Biochemist: The target is a barstar (barnase inhibitor) domain-containing protein from Streptomycetaceae.

Target sequence: MTHSERDGELTVDLRGAAVGTLEDFWDAVAAPCALPGWFGRNLDAWADALNGGGVSAVVDGHTLVVHADRRGLFAGDRPEARALAAVFEEGRHRLVVHPEGG

Starting antibody Fv: VH: QITLKESGPTLVKPTQTLTLTCTVSGFSLTKSNIHWIRQPPGKALEWLGVILKKGVTLYNAAFMSRLTITKDNSKNQVVLTMNNMDPVDTATYYCARFSTNYGKSVYWGQGTLVTVSS VL: DIQMTQSPSSLSASVGDRVTITCKASQDVFKNLAWYQQKPGKAPKLLIYDATNLETGVPDRFSGSGYGTDFTFTISSLQPEDIATYFCQQNQTFQSTFGQGTKLEIK

Here is the predicted structure of the unmutated complex.
């Protein structure tokens, strides 16, 4: 897992990481997004962080771009992964799920 | 100061369509997700669905064939539509706003009892 | 689909008694578990969030513990005003699931 800042974008690259659950996803984004210790670690809390603001100054000040593989949490058609994607689709932040084998 | 209030018919006949309106005050629908939840008499609460800030909806699979949630941000209203009502759909219907950061700002409407009978 | 199994379904206790209610999740919900009090004809009232945290204004005789799949709600010394139904909610995703409730009565 890696991340970088460039031109107002914060890129978090989860390709190659073991992200099998939403809990794994929170673990992976917590440090790059500077999520506070009181972050609720659920989809309502994530929607507030991305689209409501006032949770992370880092997220508020950037466009977050998360790259992931079509595996683990993002394999198949899991309801929780579709719901996570819906949160990203609602605002300026992006989730990019790459084809397997990339 | 933050309130949610459900309104609509209290009696519906089997096969009819239920329309309930959640009117909100003290916050903007453009910044909040709104959930619909129901409670059959004497039974557990059941999550029906959510409408997100930009209007994307997610539904409980058990209800999605007959459930529609819409909203009108300018009227501060979220509308639940449920087709083909049956006596087993008799329940108190709630709209709710959950804020889970800081773990504290959970707001429920007062609920409205909808009875489905012939 | 996460199922919440709550125990017991009803409970009768005396004022001053310690009351314990449990919830078990069908899969790991980590700390994403809330406890509610509901009195007849009223909306649910949040008591405990994130498994262990007391909501503002809630008396400290109420507490929660657990993580993962097994959760416990405790009233340390039952009061007359605690007559209600109590239930858990998992809230990991947008779709919540709820325990069937424990109806608490005072003897």

Structural biologist: Every structure here, and every gain, loss or lack of change, is computed rather than measured.

Biochemist: Numbering each chain sequentially, with H: for heavy, L: for light and no prefix for the target, what does H:Asn101Arg do?

Structural biologist: Predicted affinity rises. In CDR-H3, the asparagine lies against Trp38 and Ala45 and hydrogen-bonds to the Gly40 and Ala45 backbones. Arginine keeps only the Trp38 contact, so the benefit may come from its neighbors: H:Asn33 now bonds to Asp44, H:Thr100 to the Gly40 backbone, and H:Lys53 settles against Asp48, although bonds to Arg41, Asn42 and Leu43 disappear. This mutant becomes the working design.

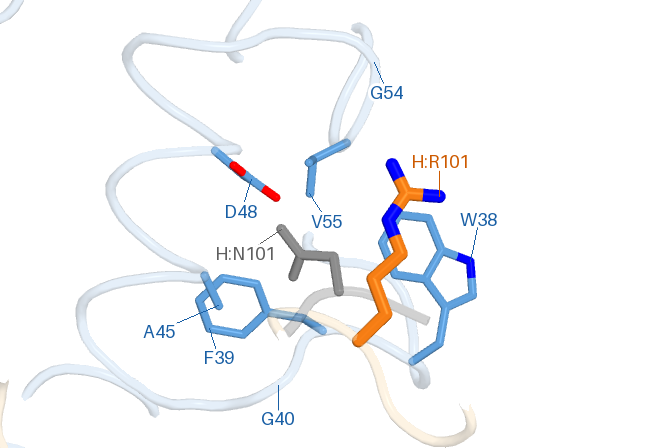
H:Asn101Arg is shown near Trp38, Gly40, Ala45 and Asp48, with the old side chain gray, the new one orange and target residues blue. Throughout, dashed lines are the polar contacts of just the one model drawn; a bond that most other predictions lack is treated as absent in the text.

Biochemist: What about H:Lys31Arg together with H:Arg101Asn?

Structural biologist: The pair is computed to be unfavorable. Either residue at H:31, in CDR-H1, bonds to the Gly52 backbone. Asparagine at H:101 recovers its backbone bonds, but the neighboring gains at Asp44, Gly40 and Asp48 vanish. That suggests the reversion is responsible, though a cost from H:Lys31Arg cannot be excluded.

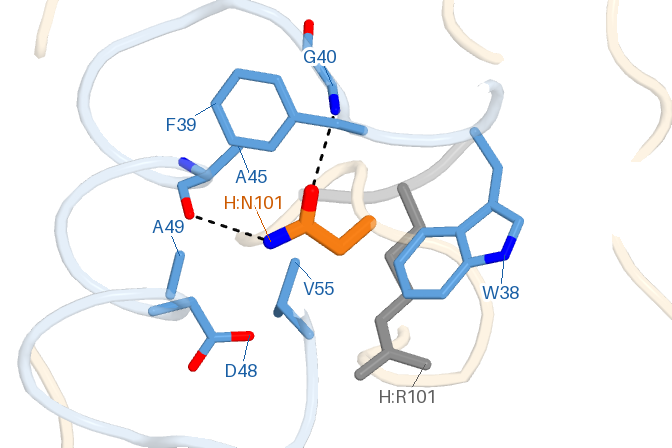
H:Arg101Asn is shown with Trp38, Gly40, Ala45 and Val55.

Biochemist: And H:Asn33Phe with L:Thr93Ile?

Structural biologist: Predicted affinity falls sharply. Phenylalanine in CDR-H1 touches Ala47 but cannot supply asparagine's hydrogen bond to Asp44, and the H:Gly55 and H:Val56 backbones let go of Glu90. Isoleucine in CDR-L3 keeps the Glu80 contact and adds Leu43. Depriving carboxylates of their partners is a plausible cost, but this mutant alone cannot separate the substitutions.

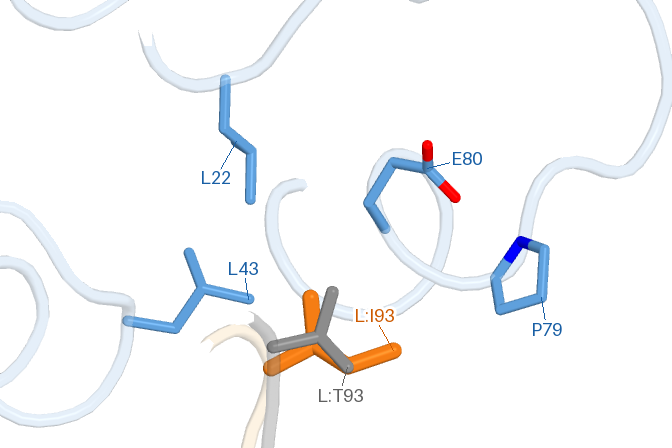
L:Thr93Ile is shown beside Leu43 and Glu80.

Biochemist: How does L:Phe30Met fare?

Structural biologist: It is computed to be unfavorable. The CDR-L1 ring rests on Thr21 and Glu23, whereas methionine meets Glu23 and Trp26. L:Asp28 also ends up near Glu23. That repulsion, with a more flexible side chain, may outweigh a new salt bridge from H:Arg101 to Asp48.

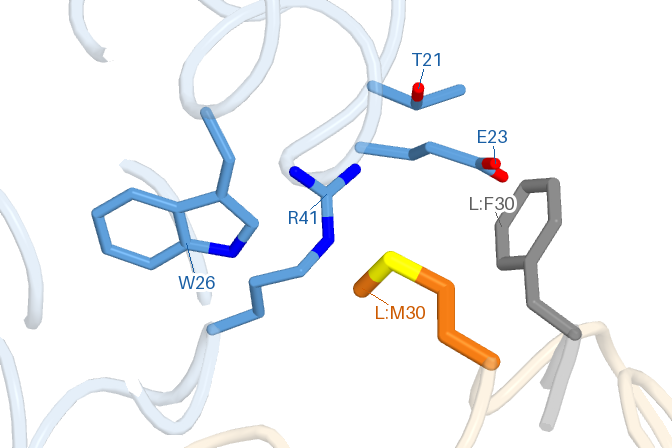
L:Phe30Met appears with Thr21, Glu23, Trp26 and Arg41.

Biochemist: What happens with H:Leu52Val?

Structural biologist: Predicted affinity falls steeply. This CDR-H2 leucine spans Ala86 and Glu90 on a target helix, while the shorter valine reaches only Glu90. Backbone bonds from H:Gly55 and H:Val56 to Glu90 also go, suggesting that leucine helps seat the whole loop.

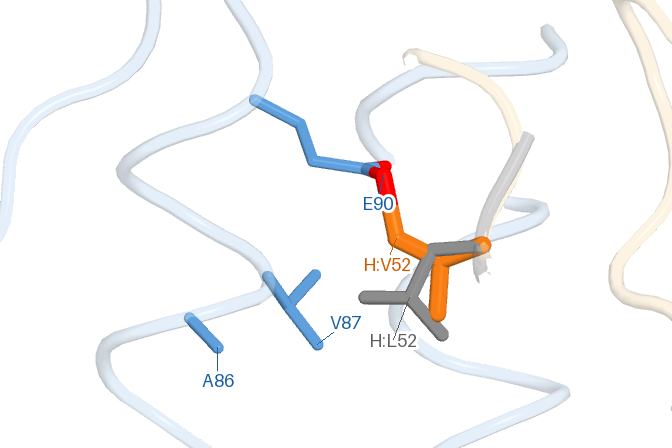
H:Leu52Val is shown facing Ala86, Val87 and Glu90.

Biochemist: And H:Val56Lys?

Structural biologist: That is computed to be favorable. Lysine preserves valine's packing and backbone bond with Glu90, then extends to Ala86 and forms a salt bridge with Glu89. A long, positive side chain in CDR-H2 seems to suit this acidic patch. It joins H:Arg101 in the working design.

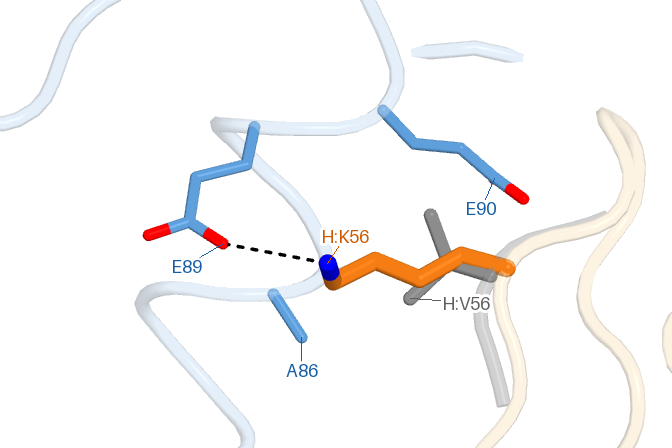
H:Val56Lys appears beside Ala86, Glu89 and Glu90.

Biochemist: What does L:Phe94Tyr do?

Structural biologist: Predicted affinity is essentially unchanged. The CDR-L3 ring still sits against Leu43, Asp44 and Ala83, gaining a hydrogen bond to Asp44 while losing touch with Val87. Those effects may cancel, and phenylalanine stays.

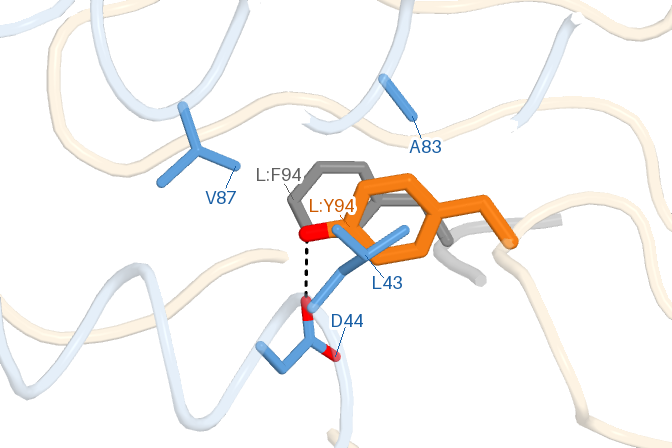
L:Phe94Tyr is shown among Leu43, Asp44, Ala83 and Val87.

Biochemist: How about L:Thr93Ile by itself?

Structural biologist: It is computed to be neutral and is not kept. Both of these branched side chains contact Leu43 and Glu80, so the threonine hydroxyl looks dispensable. This points to H:Asn33Phe as the likelier cause of the earlier pair's loss, although the background now differs at H:56.

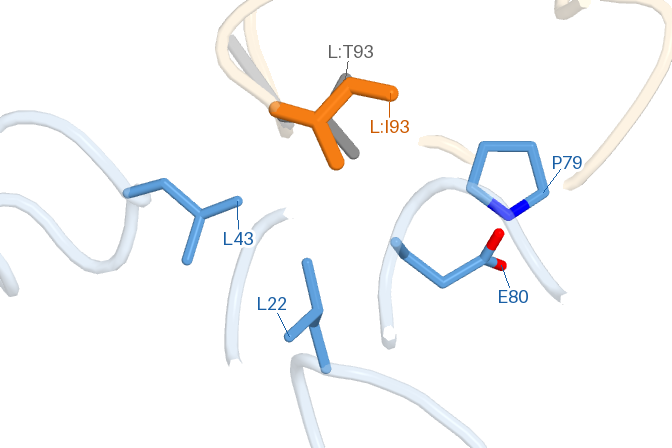
L:Thr93Ile appears with Leu22, Leu43, Pro79 and Glu80.

Biochemist: And H:Leu52Val with H:Lys56 present?

Structural biologist: Again predicted affinity falls sharply. Leucine lies against Glu90 here, but the valine mutant cannot be placed reliably on the target, so there are no new contacts to interpret. The lysine evidently does not compensate.

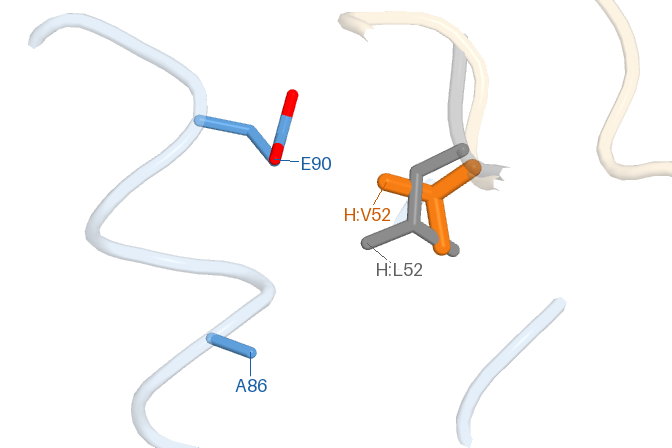
H:Leu52Val is shown near Ala86 and Glu90.

Biochemist: What comes of H:Tyr102Trp?

Structural biologist: Predicted affinity holds steady. Tryptophan loses tyrosine's contact with Gly40 but retains both the packing and the backbone-to-backbone bond with Trp38. Either aromatic residue appears to serve this part of CDR-H3, and tyrosine remains.

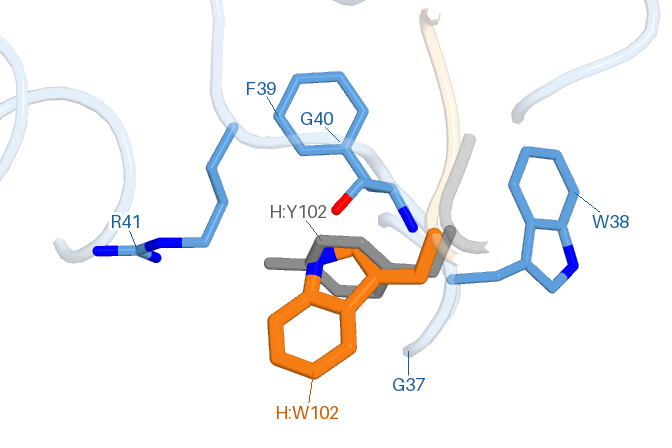
H:Tyr102Trp appears alongside Trp38, Phe39 and Gly40.

Biochemist: What about L:Phe94His?

Structural biologist: It is computed to be strongly unfavorable. Histidine bonds to Asp44 and touches Ala47, but gives up Leu43, Ala83 and Val87. The antibody shifts, and H:Asn33 and H:His35 lose their bonds to Asp44. Since tyrosine is tolerated, the position probably needs a larger, more hydrophobic ring than histidine offers.

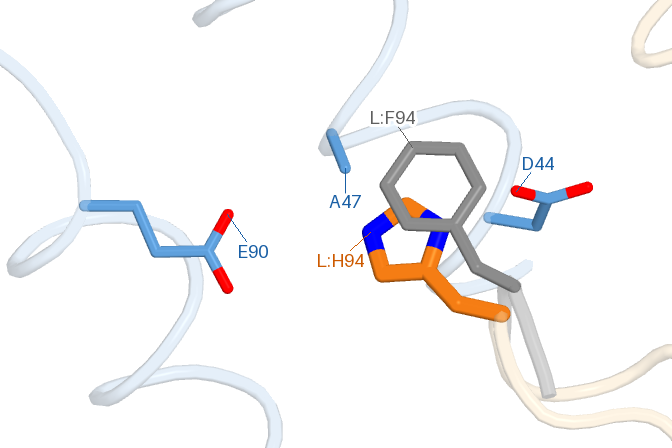
L:Phe94His is shown with Asp44, Ala47 and Glu90, the old binder superimposed on the new pose.

Biochemist: And L:Thr93Phe?

Structural biologist: Predicted affinity falls a long way. Threonine fits against Leu43 and Glu80, while the mutant's binding arrangement is too uncertain to describe. With isoleucine tolerated, the ring may simply be too bulky, but no contacts confirm that.

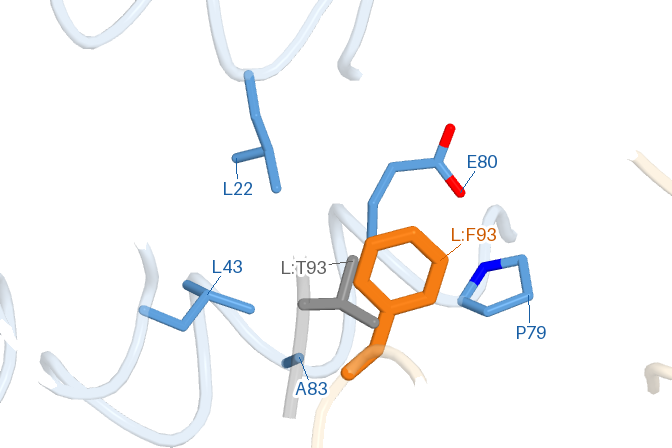
L:Thr93Phe appears near Leu22, Leu43, Glu80 and Ala83.

Biochemist: How does H:Ser99Thr compare?

Structural biologist: There is no appreciable change in predicted affinity. Both residues only graze Asn42 from CDR-H3, so the extra methyl group seems to have little to engage. Serine stays.

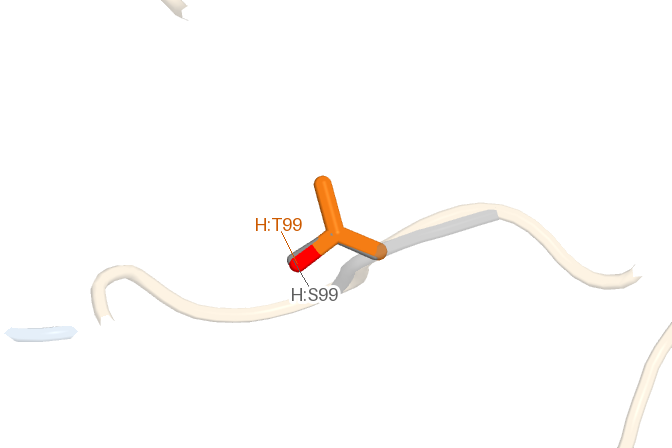
H:Ser99Thr is shown with no target residue near enough to draw.

Biochemist: What about H:Ser99Ala plus L:Gln27Tyr?

Structural biologist: Together they are computed to be neutral. Alanine bonds to Asn42 through its backbone, which requires no hydroxyl. In CDR-L1, glutamine has no consistent target contact, and tyrosine merely brushes Arg78 and Glu80. Neither substitution is carried forward.

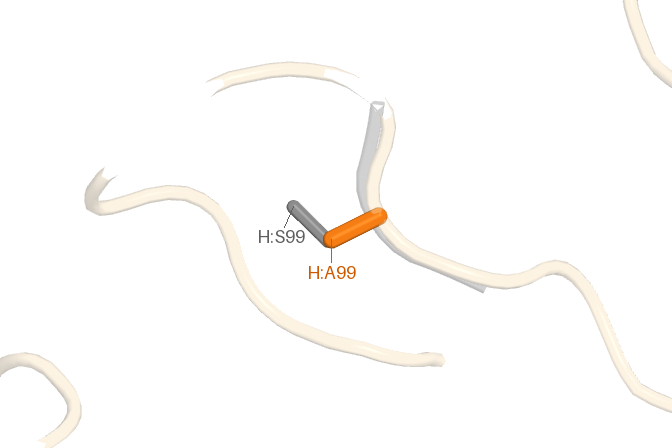
H:Ser99Ala appears without target residues, none being close enough.

Biochemist: And H:Lys31Asn?

Structural biologist: Predicted affinity stays about level. Lysine's bond to the Gly52 backbone gives way to glancing contacts with Asp48 and Gly52, suggesting that the bond contributes little. The working design keeps lysine.

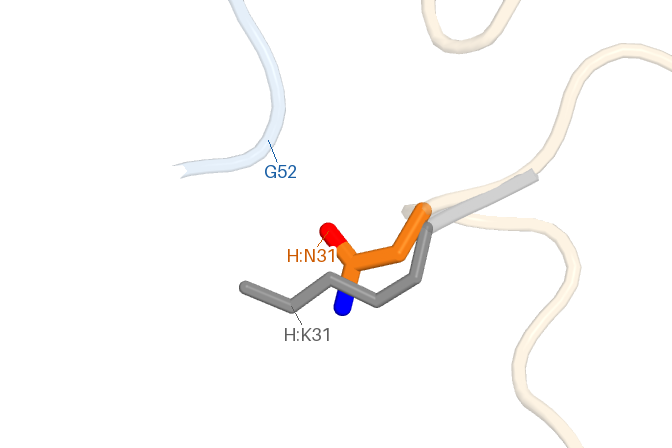
H:Lys31Asn is shown next to Gly52.

Biochemist: What do H:Lys53Met and H:Lys56Val do together?

Structural biologist: Predicted affinity rises, and this mutant becomes the working design. In CDR-H2, methionine covers Ala47, Asp48, Asn51 and Gly52 as lysine does, and adds a backbone bond to Glu90. Lysine's salt bridge to Asp48 is lost, but H:Arg101 takes it over, and H:Tyr102 gains contact with Phe39. Valine at H:56 surrenders Ala86 and the Glu89 bridge.

Because that reversion undoes a favorable substitution, methionine is the likely source of the gain: it is the only difference from the lower-ranked H:Asn101Arg mutant. An uncharged chain may be cheaper to bury here while arginine satisfies Asp48.

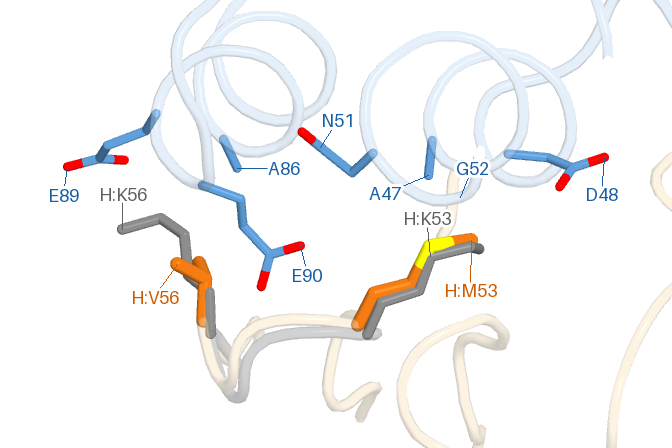
H:Lys53Met and H:Lys56Val are shown with Ala47, Asp48, Asn51, Gly52, Ala86, Glu89 and Glu90.

Biochemist: Which design ranks highest overall?

Structural biologist: That one, with predicted affinity far above the start. It carries H:Lys53Met and H:Asn101Arg, with H:56 back at its starting valine.

Its sequence: VH: QITLKESGPTLVKPTQTLTLTCTVSGFSLTKSNIHWIRQPPGKALEWLGVILMKGVTLYNAAFMSRLTITKDNSKNQVVLTMNNMDPVDTATYYCARFSTRYGKSVYWGQGTLVTVSS VL: DIQMTQSPSSLSASVGDRVTITCKASQDVFKNLAWYQQKPGKAPKLLIYDATNLETGVPDRFSGSGYGTDFTFTISSLQPEDIATYFCQQNQTFQSTFGQGTKLEIK

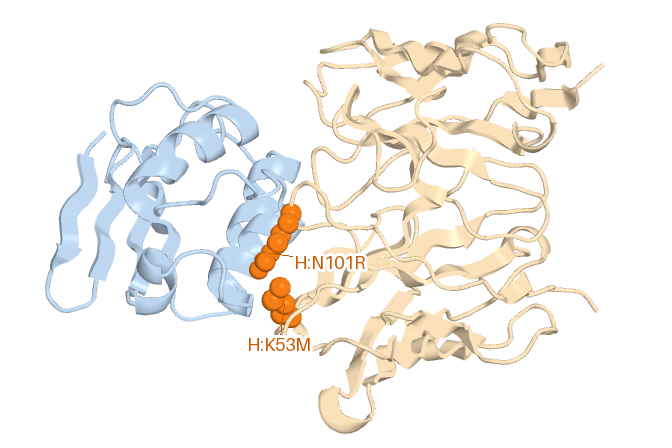
The whole final complex shows the target in pale blue and the binder in pale orange, with H:Met53 and H:Arg101 as orange spheres.

Biochemist: So what does this target want from a binder?

Structural biologist: The predictions favor polar partners for its acidic residues, surrounded by well-fitted hydrophobic side chains. Asp44 takes hydrogen bonds from H:Asn33 and H:His35. Asp48 pairs with arginine at H:101, with methionine at H:53 packed alongside. Glu90 is held by the CDR-H2 backbone, apparently supported by leucine at H:52. Lysine at H:56 helps in one background but is untested with H:Met53.

They also favor aromatic rings: phenylalanine or tyrosine at L:94 against Leu43 and Ala83, tyrosine or tryptophan at H:102 against Trp38, and phenylalanine over methionine at L:30. Positions H:31 and H:99 look more forgiving. The substitutions to avoid are those that shorten H:52, put histidine at L:94 or a bulky ring at L:93, and probably those that remove the hydrogen-bond donor at H:33.